# Reading the interface of a two-helix minibinder against an acetyltransferase

Target, ribosomal protein S18-alanine N-acetyltransferase from Chloroflexota: MTSKPNEKSDNYLIFKLRPLQLDDLDAVIEIDRLSLPTPTKKGIYQYELVQNQLAHYRVLVVEGNGRTSELIGFAGFWLMGDEIHVSMIAVHPAWRRKRLGERLLADLLEQAKASQAVLVTLEVREHNTAAQSLYHKYKFEVVGRRKRYYKDTGEDAILMTLFLT

Starting binder, 64 residues: DELKEDLLDYYAKQIEKYKAAVKARYERLLAKEGDKADEIFKEYLKSAKRNYEDFIKVYEKFKQ

A model of the two together, with the target as the first chain:
């Protein structure tokens, strides 16, 4: 039984951010399905990627020793002139508790700065205090509330906005 | 047919999100600038009209 040489690099994980490509869709849909009570259908993502010039998607991939690139998270946003409207930030459940949602958010904010956006805005469930704490850490402000916005749970949506200079 | 309805519903929700963000921007401007908020908001509306037109083109194209 011959084992391949496994050097100390076997334990290194590298996380990369890149644009979403069409052949990523199956992985994105799987993460969406695992992350949301009411998953977004594949046809919507296909239309968004191909037909919607305002929509932008970023993926988080992990590369490890002896394995091909694995997609483990994604973020979607709309660039509407000088405003960014976040549609989703999701991390595969198996990869949570590693601050990977924060990496996706930081990447999104880099895209916002590169696009000279003046604000970034999003909605978050009123009971998702972890996400709200993360957004507050990045200087997002609560600017509104939409009563019973999430039909699956009856939760309010908290509208949070980061104003860039 | 079913995909078309799903897409229309999805984009209707995005329009609602956009409207909420515009309202929040105005309310923050009111709190910050008081009397001058309406004048400053008119300047925002010039660019927001272009943004809205681009958004509507996507939505209208998709309704067909």
């Amino acid at each position: 039984m011959t084992s391949k040489p496994n050097e100390k690099s076997d334990n290194y994980l590298i996380f990369k951010l890149r644009p979403l490509q069409l052949d990523d869709l199956d992985a994105v849909i799987e993460i969406d399905r695992l992350s949301l009570p009411t998953p977004t259908k594949k046809g919507i993502y296909q239309y968004e990627l191909v037909q919607n010039q305002l929509a932008h998607y970023r993926v988080l991939v992990v590369e490890g020793n002896g394995r091909t690139s694995e997609l483990i998270g994604f973020a979607g946003f709309w660039l509407m002139g000088d405003e960014i409207h976040v549609s989703m930030i999701a991390v595969h459940p198996a990869w949570r508790r590693k601050r990977l949602g924060e990496r996706l958010l930081a990447d999104l904010l880099e895209q916002a700065k590169a696009s000279q956006a003046v604000l970034v805005t999003l909605e978050v469930r009123e009971h998702n205090t972890a996400a709200q704490s993360l957004y507050h850490k990045y200087k997002f402000e609560v600017v509104g509330r939409r009563k019973r916005y999430y039909k699956d749970t009856g939760e309010d949506a908290i509208l949070m906005t980061l104003f860039l200079t | 047919d079913e995909l078309k309805e799903d897409l229309l519903d999805y984009y209707a929700k995005q329009i609602e999100k956009y409207k909420a963000a515009v309202k929040a921007r105005y309310e923050r401007l009111l709190a910050k600038e008081g009397d001058k908020a309406d004048e400053i908001f008119k300047e925002y509306l010039k660019s927001a009209k272009r943004n809205y037109e681009d958004f509507i083109k996507v939505y209208e194209k998709f309704k067909q």

The target site ran from a helical patch (I44, Y47, E48), across strands carrying W78, M80, E83 and H85, to further strands bearing E123, E141, V143 and F163. The binder's first helix spanned this surface, while its second lay against target Y47, L54 and the stretch around M80.

All structures and outcomes here were computed by a predictive model, with no experimental check. Each variant was built on the best design so far, called the reference, and compared with it.

## The first helix and the target's charged residues

The first variant changed K to R at position 17 and R to Y at position 28. Binder K17 had formed a salt bridge with target E123, while R28 had paired with target E141 and rested against F163. Predicted binding improved relative to the reference, and both mutations were carried forward. R17 kept the salt bridge and added a hydrogen bond to the target's V86 backbone. Y28 hydrogen-bonded to target E141 and lay against V143 and F163, and binder Y11 gained packing against target E48. Either mutation could have supplied the benefit.

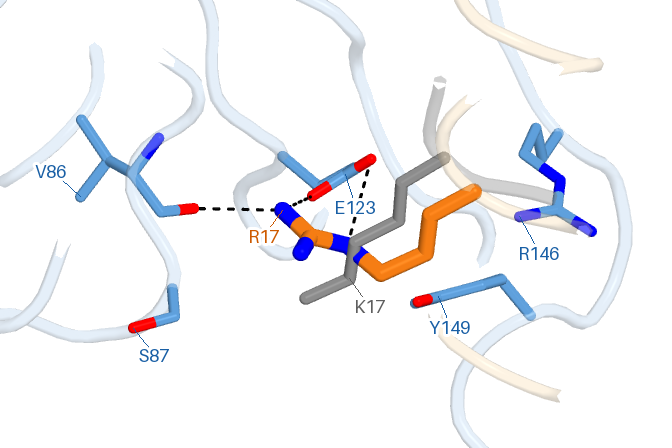
K to R at position 17, with the old side chain gray, the new one orange, and target residues including V86 and E123 blue. The close-ups each come from a single predicted structure, whose polar contacts are dashed; some don't hold up in repeat predictions, and the text doesn't count them.

Next came D to I at position 6, where the aspartate had made a salt bridge with target K41. Predicted affinity showed no real departure from the reference, so D6 stayed. The isoleucine touched target K41 and I44, perhaps trading an exposed charge pair for nonpolar contact of similar value.

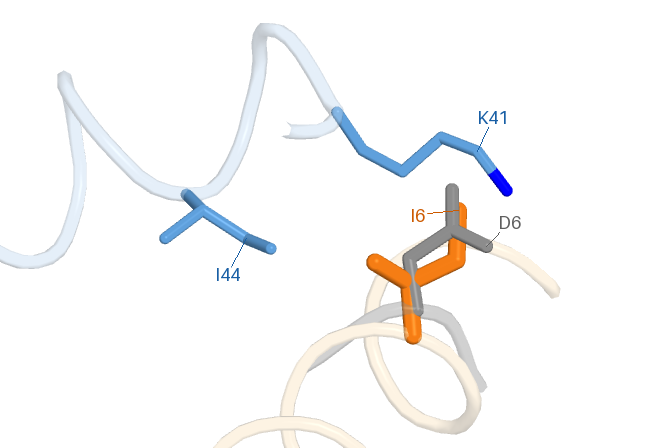
D to I at position 6, beside target K41 and I44.

## Around target M80

Another variant combined R to K at position 17 with Y to T at position 18. R17 had engaged target V86 and E123, and Y18 had leaned on target M80. Relative to the reference, the pair made the modelled interaction far weaker and was dropped. The binder could not be placed reliably, leaving no new contacts to interpret. Since the starting design had accommodated K17, losing the tyrosine ring seemed the likelier cause, though it was not tested alone.

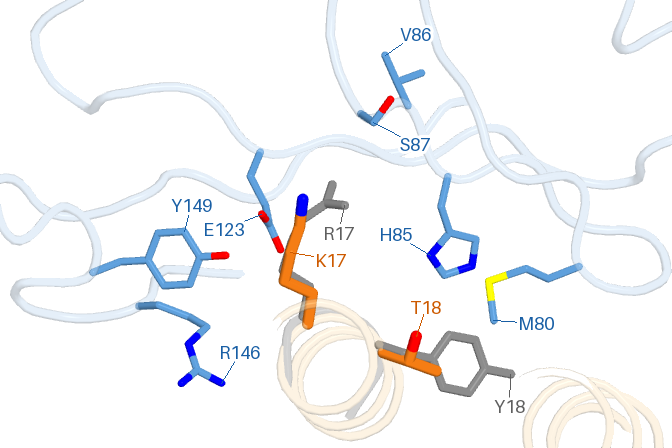
R to K at position 17 and Y to T at position 18, near target M80, H85, V86 and E123.

On the second helix, N to L at position 51 replaced a residue that touched target M80 and hydrogen-bonded to its backbone. Set against the reference, this variant was far inferior in predicted binding, and N51 stayed. Leucine still touched M80 but could not make the hydrogen bond, probably leaving a polar backbone group covered and without a partner.

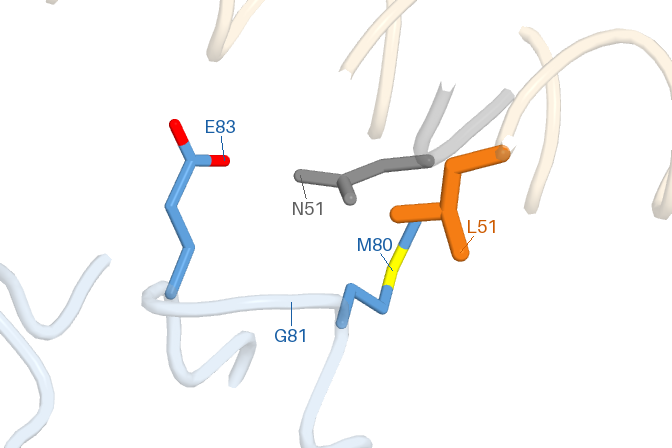
N to L at position 51, with target M80, G81 and E83.

## The strands from target H85 to F163

Y to N at position 28 removed the ring that had met target E141, V143 and F163. Computed binding was essentially unchanged, and the reference kept Y28. The asparagine reached only V143, and binder R25 lost its contacts with target E83 and L119. The contacts did not explain why these losses cost so little.

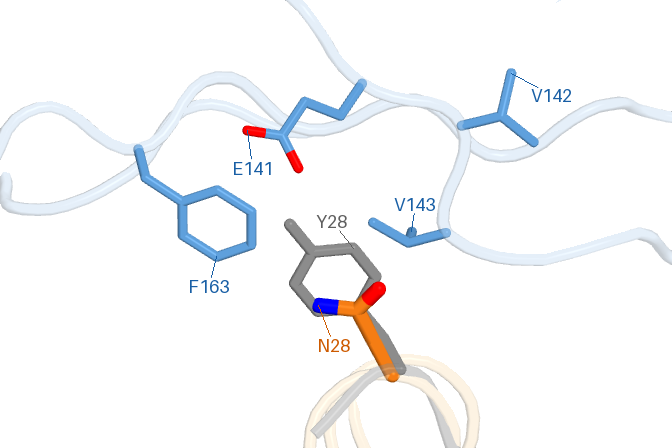
Y to N at position 28, near target E141, V143 and F163.

A to F at position 21 enlarged a side chain that had only grazed target H85 and L159. Predicted affinity showed an improvement over the reference, and F21 was kept. The ring settled against target H85, L119 and T121, likely filling space that alanine had left empty. That apparently outweighed binder R25 losing its salt bridge to target E83 and its contact with L119.

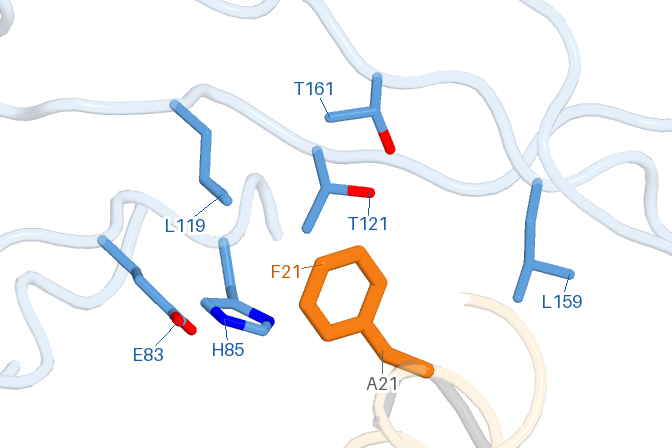
A to F at position 21, among target residues including H85, L119, T121 and L159.

## Near target L54, W78 and Q51

D to E at position 54 lengthened a binder residue that had just brushed the target's L54. Relative to the reference, it made the predicted interaction neither stronger nor weaker and was not kept. Glutamate hardly reached the target either, consistent with a conservative change at the rim.

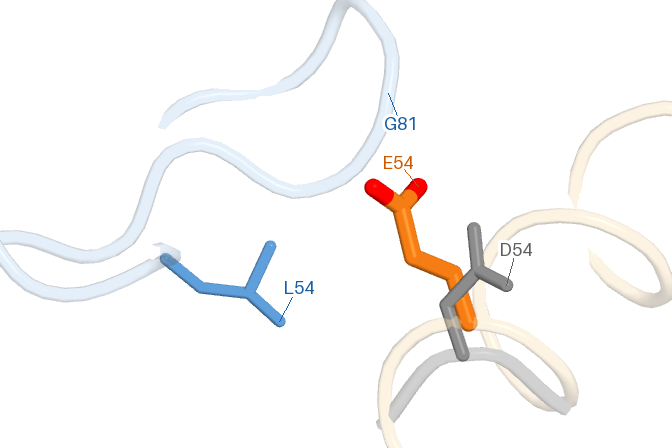
D to E at binder position 54, with target L54 and G81.

Q to I at position 14 altered a residue lying against target W78. Compared with the reference, its modelled binding was indistinguishable, so Q14 remained. Isoleucine also met W78, but binder Y11 lost its own contact with that ring, possibly cancelling any hydrophobic gain.

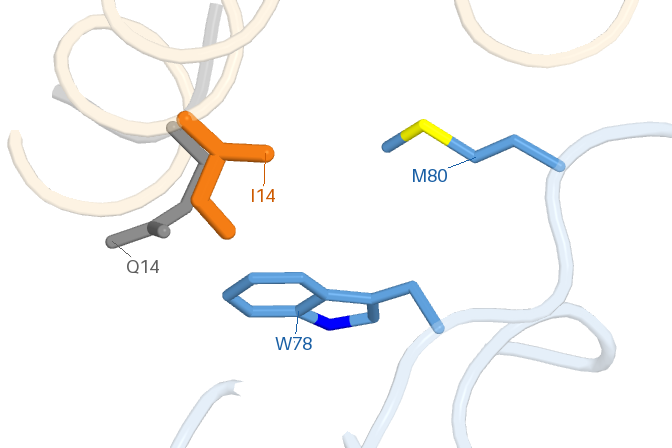
Q to I at position 14, beside target W78 and M80.

K to G at position 61 removed a side chain in marginal contact with target Y47 and Q51. Predicted binding was about unchanged, and the reference retained K61. Glycine made no persistent target contact, which suggested that the lysine had contributed little in this background.

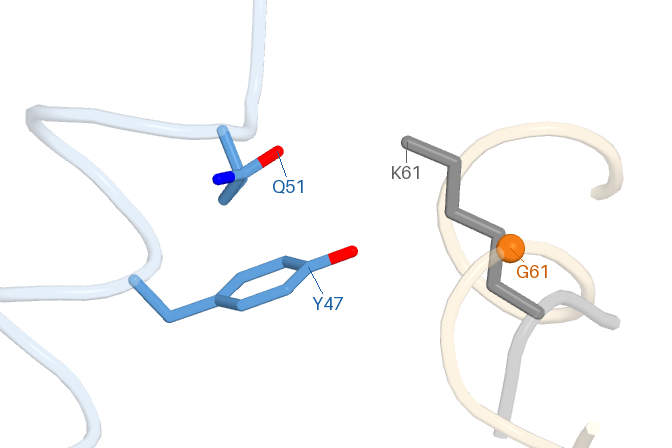
K to G at position 61, near target Y47 and Q51.

## The aromatic residues F163 and Y47 on the target

R to Y at position 25 replaced an arginine that by then rested against target F163. Computed affinity registered an improvement over the reference, and Y25 was carried forward. Tyrosine had the same partner. With the arginine's salt bridge already gone, an aromatic ring plausibly suited this nonpolar neighbour better than a charged chain did.

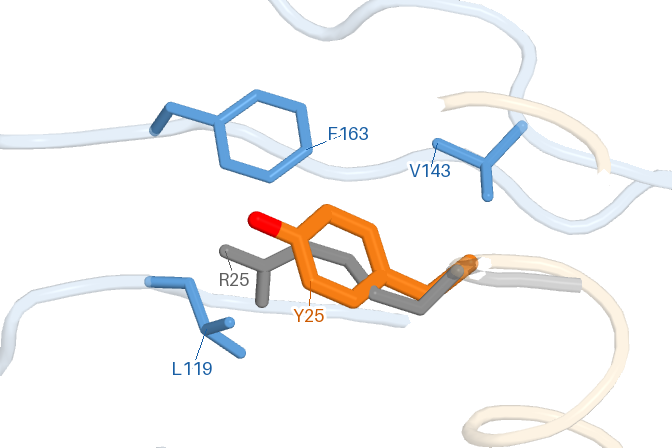
R to Y at position 25, with target L119, V143 and F163.

F to V at position 62 shrank a residue that sat against target Y47. The mutation made the predicted interaction stronger than the reference's, and it was kept. Valine preserved the contact, while binder K61 gained hydrogen bonds to the side chain and backbone of target Q51. The smaller residue may have let this end of the helix seat more closely.

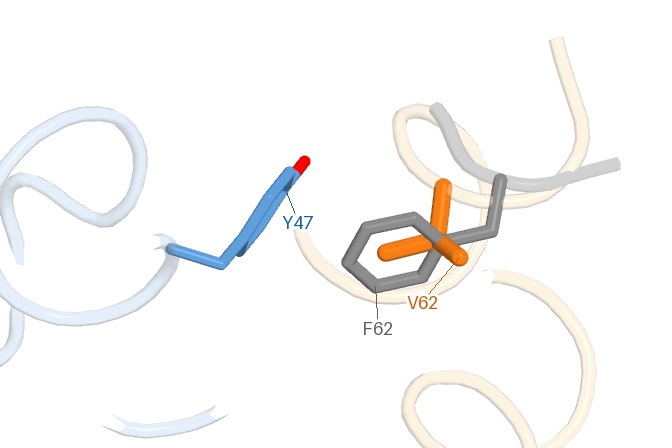
F to V at position 62, beside target Y47.

## Across the strands, from target M80 to E141

N to L at position 51 was tried again in this newer background, where asparagine still touched target M80 and bonded to its backbone. Set against the reference, the variant was inferior in predicted binding and was discarded. Leucine contacted target M80 and E83, but packing again seemed a poor substitute for the hydrogen bond.

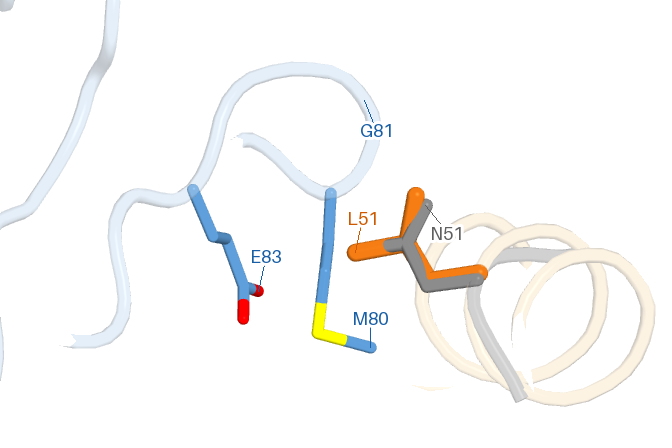
N to L at position 51 in the newer background, with target M80, G81 and E83.

A double variant changed Y to L at both positions 18 and 28. Y18 had covered target M80 and H85, while Y28 had hydrogen-bonded to target E141 and touched V143 and F163. Predicted affinity showed a steep decline from the reference, so both tyrosines stayed. L18 kept both partners, L28 kept only V143, and binder F55 gained contact with target L54. The earlier tolerance of asparagine at position 28 pointed toward the ring at position 18, but neither leucine was tested alone.

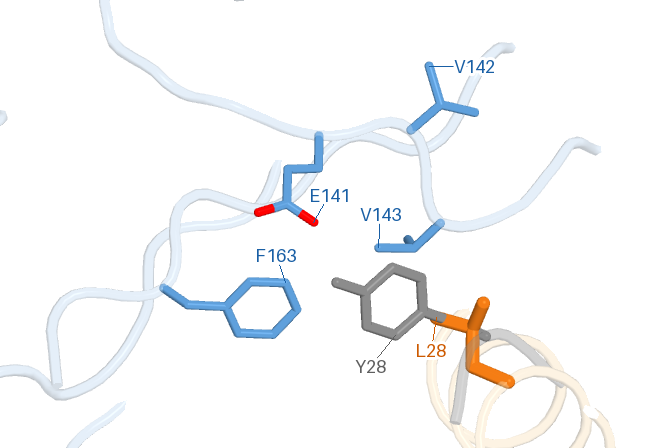
Y to L at position 28, near target E141, V143 and F163.

## Along the binder's first helix

L to Y at position 3 changed the residue lying over target G43. Relative to the reference, it left the modelled interaction neither stronger nor weaker, and L3 stayed. Tyrosine also met only G43, so its extra bulk apparently went unused.

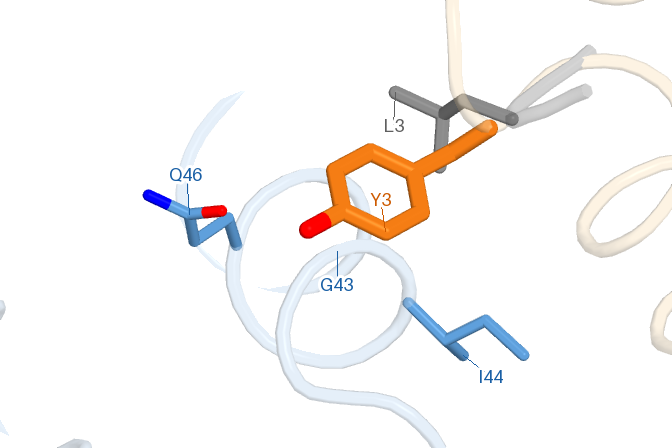
L to Y at position 3, with target G43, I44 and Q46.

K to I at position 23 involved a residue with no lasting target contact. Against the reference, predicted binding was indistinguishable, and K23 remained. Isoleucine found no partner either, as expected for a position outside the interface.

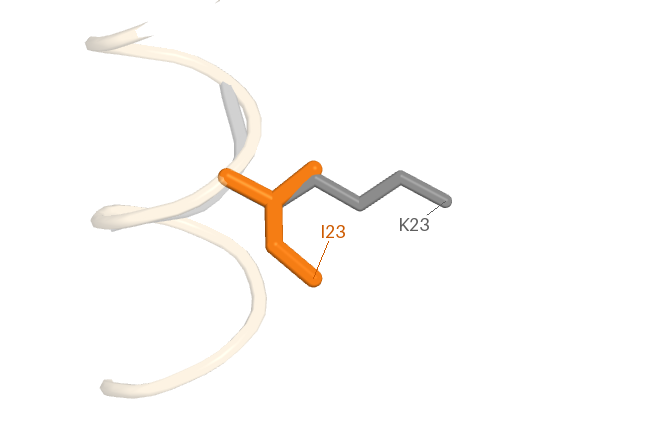
K to I at position 23, with no target residue near enough to be drawn.

Y to F at position 10 removed the hydroxyl from a ring resting on target I44 and E48. Computed binding was effectively unchanged, so the reference kept Y10. Phenylalanine held both contacts and also reached target W78, suggesting that the hydroxyl was dispensable.

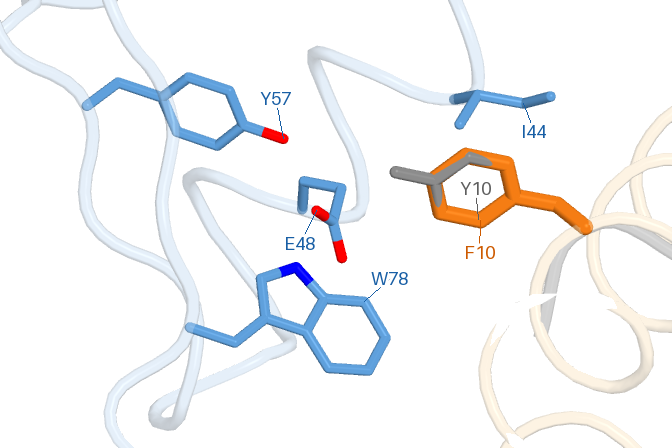
Y to F at position 10, among target I44, E48, Y57 and W78.

## The whole interface

The best design carried R17, F21, Y25, Y28 and V62. It had a confidently modelled interface and was predicted to bind far better than the start.

Its sequence: DELKEDLLDYYAKQIERYKAFVKAYYEYLLAKEGDKADEIFKEYLKSAKRNYEDFIKVYEKVKQ

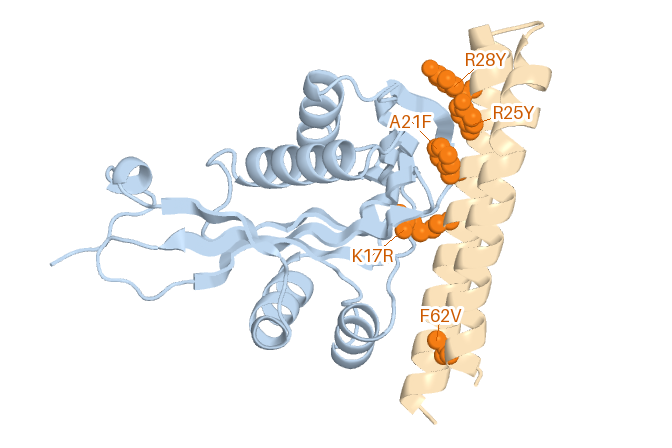
The final complex, with the target pale blue, the binder pale orange, and side chains that differ from the start as orange spheres.

Over the target's strands, the predictions favored aromatic binder residues: F21 against H85, L119 and T121, Y25 against F163, and probably Y18 against M80 and H85. They also favored a polar side chain at position 51, where asparagine bonded to the target's M80 backbone. R17 by target E123 and Y28 by target E141 were supported only as a pair. Beside target Y47, valine was preferred to phenylalanine at position 62.

Binder L7 and Y11 on the helical patch, Y44 at target E83, and F55 on target W78 and M80 also formed part of the interface, but were never varied. The mutations tried at positions 3, 6, 10, 14, 23, 54 and 61 made little predicted difference, although K61 was tested before it engaged target Q51. The predictions argued most clearly against leucine at position 51 and against the combinations that removed the ring at position 18.